Side-chain swaps in a minibinder against a DUF6378 domain-containing protein

Target, DUF6378 domain-containing protein: MDSLPTILEAAASIVDSDREKTYGHPAKNLETIADFWTAWLRARGFNRLDGEGLTFEDVACMMNLLKVARLANDPAHRDSQIDACGYMRLLERCQTVSKDVSKGVK

Starting binder, 85 residues: DKEEVIELLDELIELLEEAKEKREEDSDDDFRGFMDSDMLDFFIDQAEDIKETFKKAKDKVDKKIAKALKKLIKAFKELVKKFMD

Co-folded model of the target and the binder:
Amino acid sequence: MDSLPTILEAAASIVDSDREKTYGHPAKNLETIADFWTAWLRARGFNRLDGEGLTFEDVACMMNLLKVARLANDPAHRDSQIDACGYMRLLERCQTVSKDVSKGVK
Amino acid sequence: DKEEVIELLDELIELLEEAKEKREEDSDDDFRGFMDSDMLDFFIDQAEDIKETFKKAKDKVDKKIAKALKKLIKAFKELVKKFMD
């Protein structure tokens, strides 16, 4: 079937697929990028007043901003629309995992 | 040490450039999130900035910071390799 899925369906297929098990937990991947971006920002002299680094939430939001920036140049760019939906779904999933770990301690 | 951190960053940059070339040659990719061509360019620039800071801004590097950064660079290299496959 050649019919196009909605961007929501396409993003869910990418983010929620069984292939996620092959790539590992998304929170771990986002945290690695967050640590790398934190190191980069500190090398450029940017530090939070509290000394904290970036979070996986920061990464997901900043990746989404990149896709919005591409849409500003080409609003019909479907892959960017899909990726923007995907990052917000990935953010939600990572927050769900984080909350489950916290409650599991209790 | 400073020299080992710079060497690891050079290796990371080479890996990122290789990933970028594969993305440009292979237009078919199931997962595009973190490793599309624009992000690979951004990661390269970020690694260059960190490398230049180590070369210029610090005459000596705290061994604890260098050790932590080496672990991070190795973890990030593994992430890049994972998305190249």

The site is mostly helical and hydrophobic. Binder helices 2 and 3 lie against target I33, F36, W37 and W40, while the loop before helix 2 reaches target I14, M63, Y87 and L90. Target R19, R44, K67 and R70 supply positive charges. All structures and changes in binding here are predictions, and none has been measured.

Each mutant is built on and compared with the working design, the best so far. Residues belong to the binder unless marked as the target's.

(1) D30N+F42L+F76Q is less likely to bind, by the model, and has no reliable pose. The swaps remove the charge that pairs D30 with target R19, the ring against target W37 and W40, and the ring against target T32 and F36. Any of these losses could be responsible.

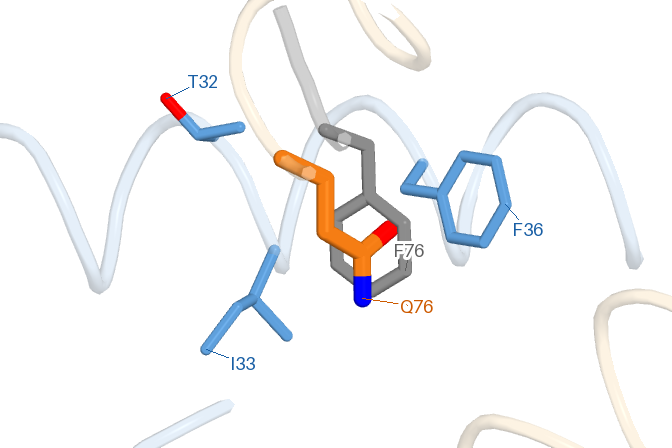
F76Q beside target T32, I33 and F36, with the old side chain gray, the new one orange and target residues blue. Dashes in these pictures mark polar contacts in a single prediction; only those that persist from model to model count as bonds in the text.

(2) F43M+I50V+L79F also lowers the predicted chance of binding. No trustworthy placement emerges, so only the old contacts are known. F43 lies against target I33, F36 and W37, I50 against target F36, A39, W40 and A43, and L79 against target N29 and I33. All three stay hydrophobic, suggesting that shape matters too.

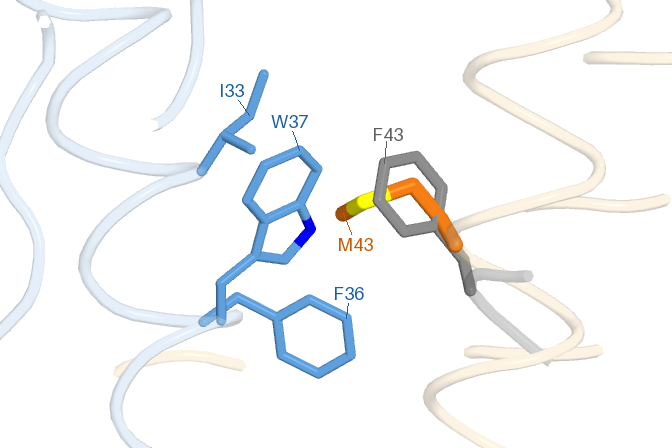
F43M with target I33, F36 and W37.

(3) The model rates F34W+A47F+D49F less likely to bind and cannot settle its position. Larger rings replace F34, nestled among target L30, I33, M63, Y87 and L90, and A47, which only grazes target F36. D49F gives up a hydrogen bond to target W40 and a salt bridge to target R44. Crowding or lost polar pairing could explain the result.

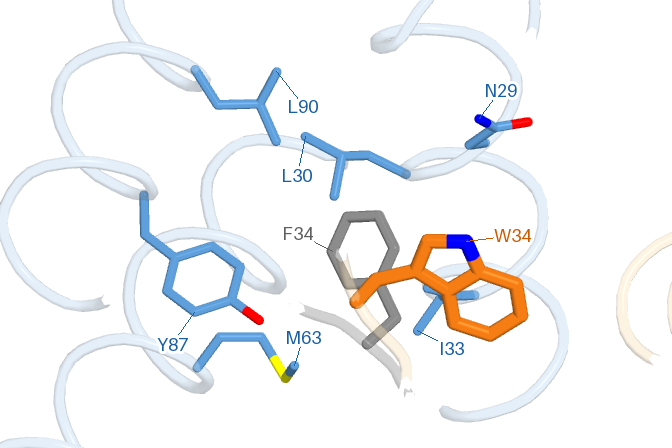
F34W laid onto the earlier pose, among target L30, I33, M63, Y87 and L90.

(4) F31I+F34W+F43I leaves predicted binding about level and is not kept. The loop contacts rearrange: I31 meets target V15, G86 and Y87 instead of I14, and W34 meets target P26, N29 and L90, leaving M63 and its neighbours. I43 retains only target F36. Gains elsewhere, including a salt bridge from D38 to target K67, may offset the losses.

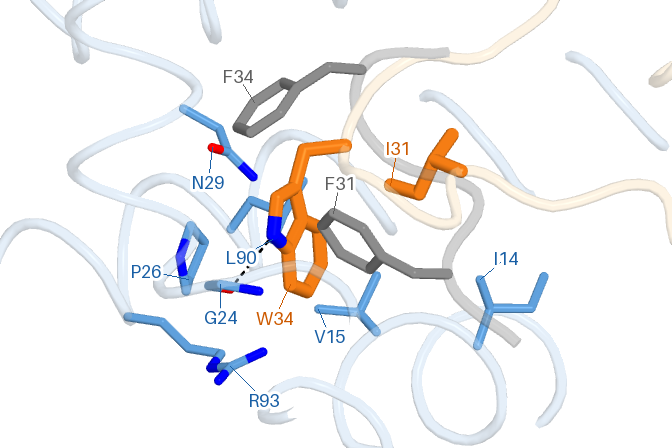
F34W+F31I, with the old binder laid onto the new pose, near target I14, V15, P26, N29 and L90.

(5) L12Y+D30I+A47L is far less likely to bind, by the model, and yields no dependable structure. D30I removes the charge facing target R19. The other swaps both add bulk beside target F36, where room may be limited.

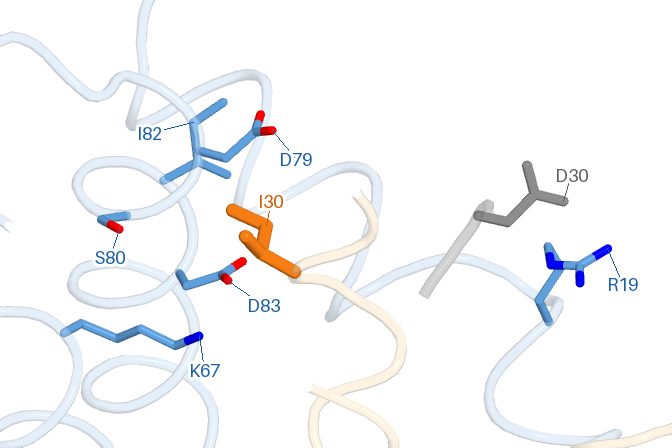
D30I laid onto the earlier pose, near target R19, K67, D79 and D83.

(6) With G33M+D36Q+F42Y, the predicted chance of binding drops sharply and the pose is uncertain. G33, whose backbone hydrogen-bonds to target Y87, acquires a side chain, and F42 gains a hydroxyl near target W37 and W40. D36Q removes repulsion from target D83 but also the salt bridges to target K67 and R70, possibly a poor trade.

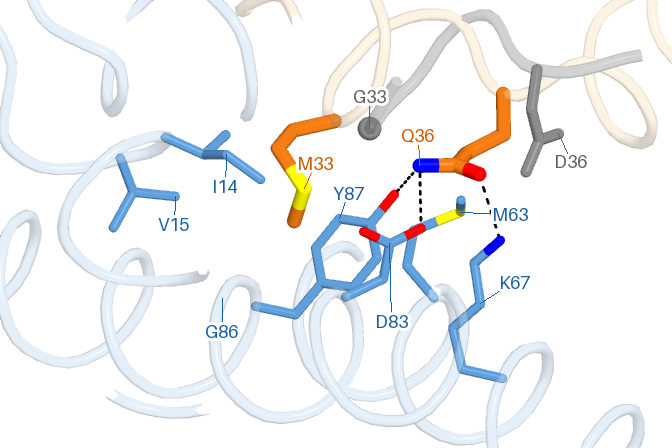
G33M+D36Q with target I14, K67, D83, G86 and Y87.

(7) I50F+L72Y+F76Y comes out less likely to bind, with no convincing modelled complex. All three original residues touch target F36, and every replacement is larger. They may overfill the space around that ring or bury hydroxyls without partners.

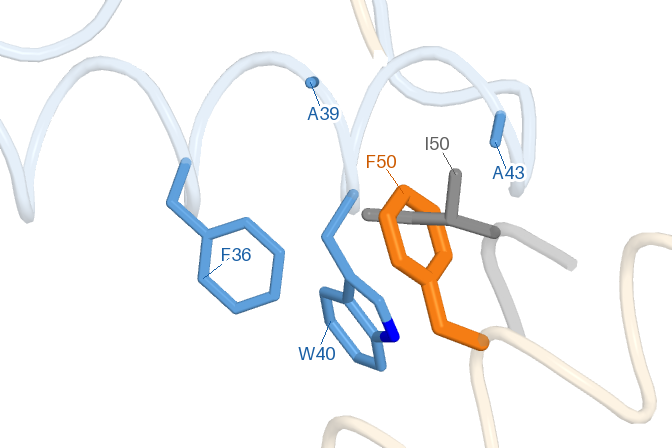
I50F with target F36, A39, W40 and A43.

(8) By the model, A47L+D49E+F83S is much less likely to bind, and its placement is unresolved. D49E lengthens the acid facing target W40 and R44, while F83S removes a ring that only brushes target Y23 and N29. This second steep fall involving A47L hints at crowding near target F36, without isolating it.

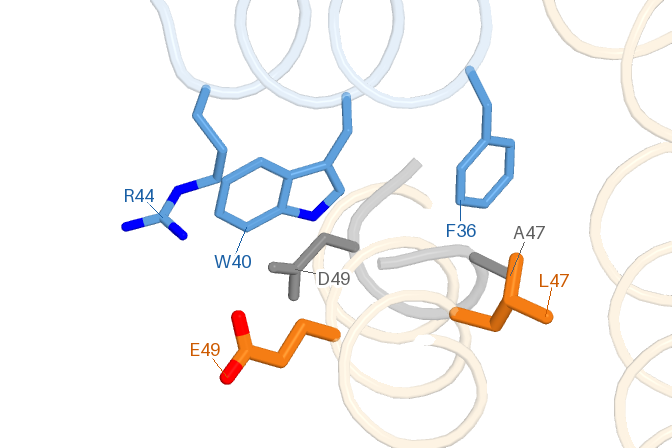
D49E+A47L with target F36, W40 and R44.

(9) Predicted binding falls steeply for F43K+A47Y+D49E, again without a credible pose. Lysine brings a charge to the position facing target I33, F36 and W37, where burial would probably be costly. Position 47 is enlarged once more, and the acid at 49 lengthened.

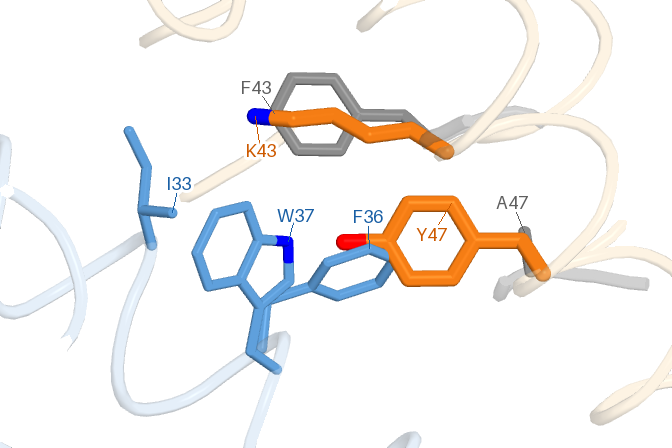
F43K+A47Y laid onto the earlier pose, beside target I33, F36 and W37.

(10) F34L+Q46M+L79M is about as likely to bind as the working design, by the model, and is set aside. L34 keeps target L30, I33 and M63 but loses Y87 and L90. M46 trades a hydrogen bond to target W37 for nonpolar contact, and M79 keeps leucine's partners. These hydrophobic replacements appear tolerated together.

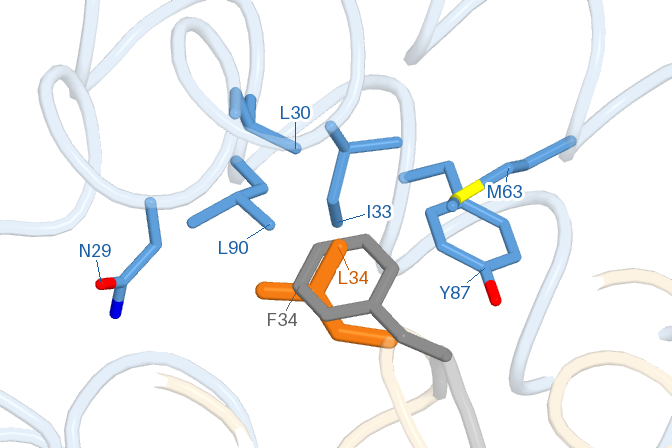
F34L with target L30, I33, M63, Y87 and L90.

(11) F34L+F43Y+K82N is more likely to bind, by the model, and becomes the working design. L34 sits against target I33, M63 and L90, Y43 keeps only target I33, and N82 retreats from target Y23. F76 gains target I33, but Q46 loses its hydrogen bond to target W37. These mostly thinner contacts do not explain the improvement.

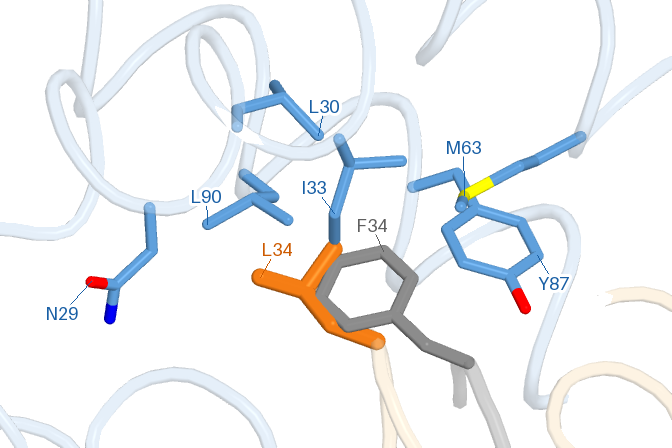
F34L with target N29, I33, M63, Y87 and L90.

(12) D30S+Y43H+I50M reduces the modelled likelihood of binding. S30 loses the salt bridge to target R19, H43 exchanges contact with target I33 for a hydrogen bond to target W37, and M50 loses target A39. R32 also loses salt bridges to target D79 and D83, and G33 its hydrogen bond to target Y87, suggesting a loosened loop.

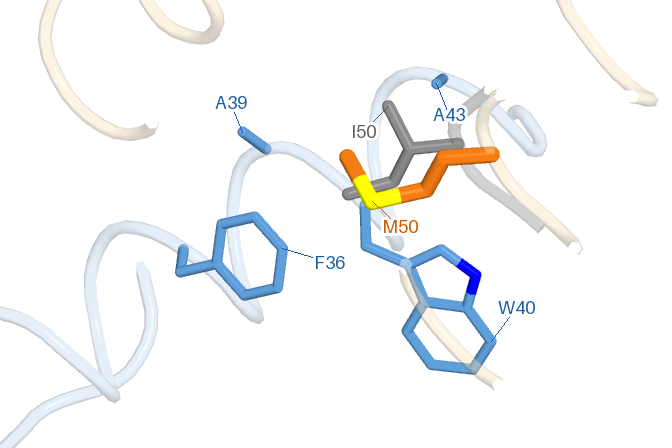
I50M with target F36, A39, W40 and A43.

(13) The model finds G33L+D38E more likely to bind, and both swaps are carried forward. L33 preserves the backbone hydrogen bond to target Y87 and adds packing against target I14, D83, G86 and Y87. E38 keeps the salt bridge to target R70 but loses that to K67. Filling space that glycine leaves empty is a plausible cause, though the swaps are not tested separately.

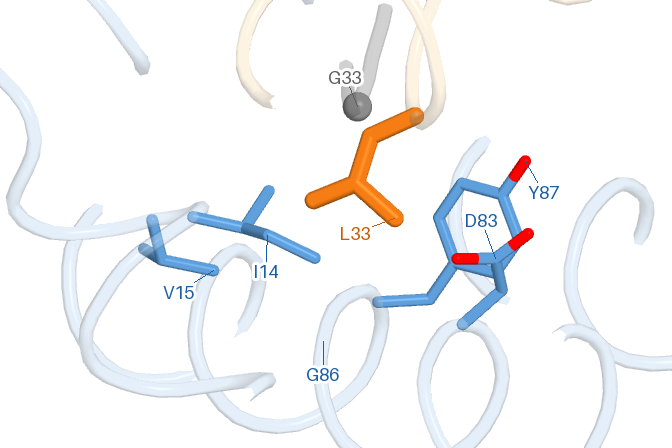
G33L with target I14, V15, D83, G86 and Y87.

(14) I50M+F76L makes binding far less likely in the model. M50 gains target A43 but loses F36 and A39, and L76 has no lasting contact where phenylalanine met target T32 and F36. L34 also slips from target I33 and M63. Both swaps withdraw from target F36, and a new contact there from Y43 apparently cannot compensate.

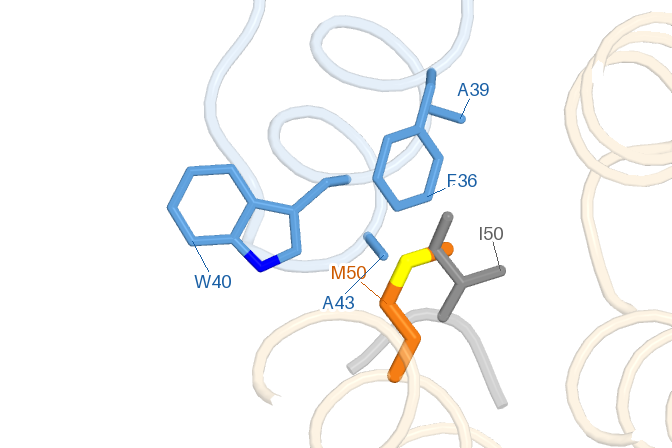
I50M beside target F36, A39, W40 and A43.

(15) L33D+D49E is predicted to be less likely to bind. E49 keeps the bonds that aspartate makes to target W40 and R44. D33 still holds target Y87 but loses target I14, D83 and G86. Lost packing and an acid near target D83 make L33D the likelier cause.

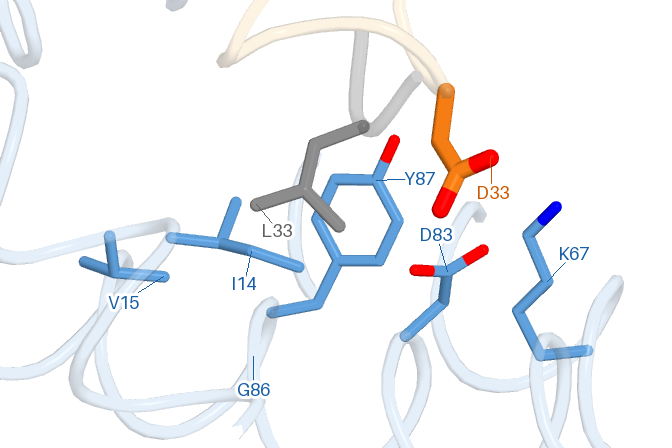
L33D with target I14, D83, G86 and Y87.

(16) For D45F+L79M+F83Y the model gives a higher chance of binding, and this becomes the working design. F45 reaches target W40, where aspartate had no stable partner. M79 adds target T32 to N29 and I33, and Y83 rests against target Y23. D30 also gains a hydrogen bond to target Y23. Broader coverage of the aromatic surface may account for the gain, which no single swap can claim.

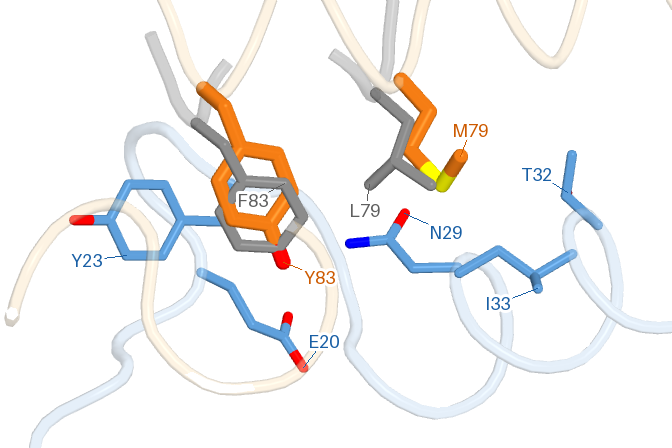
L79M+F83Y with target Y23, N29, T32 and I33.

(17) L33T+Q46D is much less likely to bind, by the model. T33 keeps only the backbone hydrogen bond to target Y87, and nearby D30 and R32 lose hydrogen bonds to target Y23 and D79. D46 hydrogen-bonds to target W37 but places a charge among aromatic rings. Both lost loop packing and charge burial may contribute.

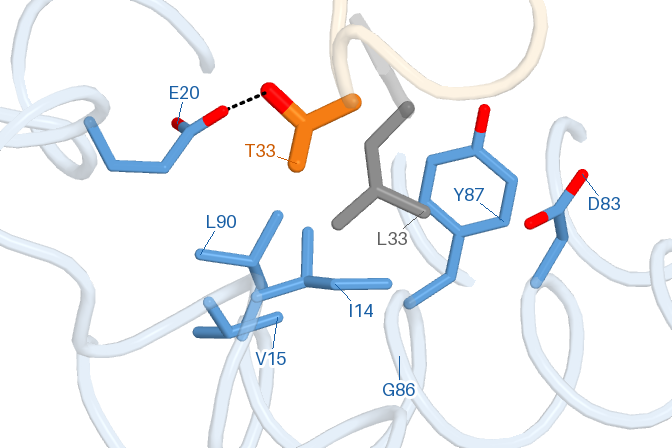
L33T with target I14, D83, G86 and Y87.

The best design is mutant 16, carrying G33L+F34L+D38E+F43Y+D45F+L79M+K82N+F83Y. By the model it is far more likely to bind than the starting binder, and its interface is predicted with confidence.

Final binder: DKEEVIELLDELIELLEEAKEKREEDSDDDFRLLMDSEMLDFYIFQAEDIKETFKKAKDKVDKKIAKALKKLIKAFKEMVKNYMD

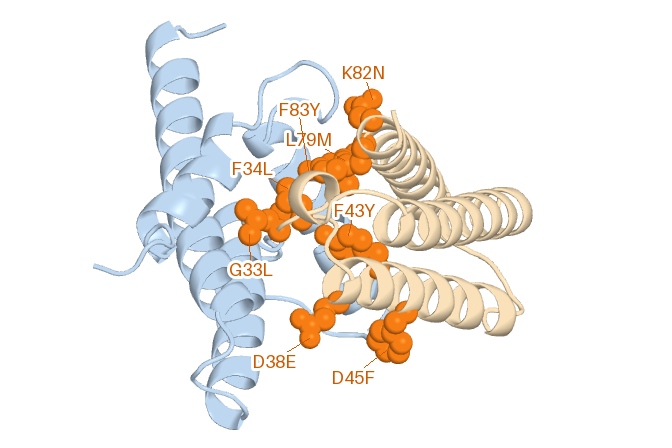
The final complex, with the target pale blue, the binder pale orange and side chains that differ from the start as orange spheres.

The predictions favor hydrophobic cover over target I33, F36, W37 and W40. F42, F45, I50, L72, F76 and M79 supply it, alongside Y43 and an uncharged residue at 46, with Y83 reaching target Y23. In the loop they favor leucine at 33, facing target I14, G86 and Y87, and leucine at 34, facing target M63 and L90. Polar anchors border this surface: D30 with target Y23, R32 with target D79 and D83, D36 and E38 with target K67, and D49 with target W40 and R44.

The predictions disfavor mutants that enlarge A47, replace I50 or F76, remove the acid at 30, 36 or 49, put a short polar residue in place of L33, or introduce charge at 43 or 46. Since the swaps always come in groups, these cautions rest on combinations rather than on single residues.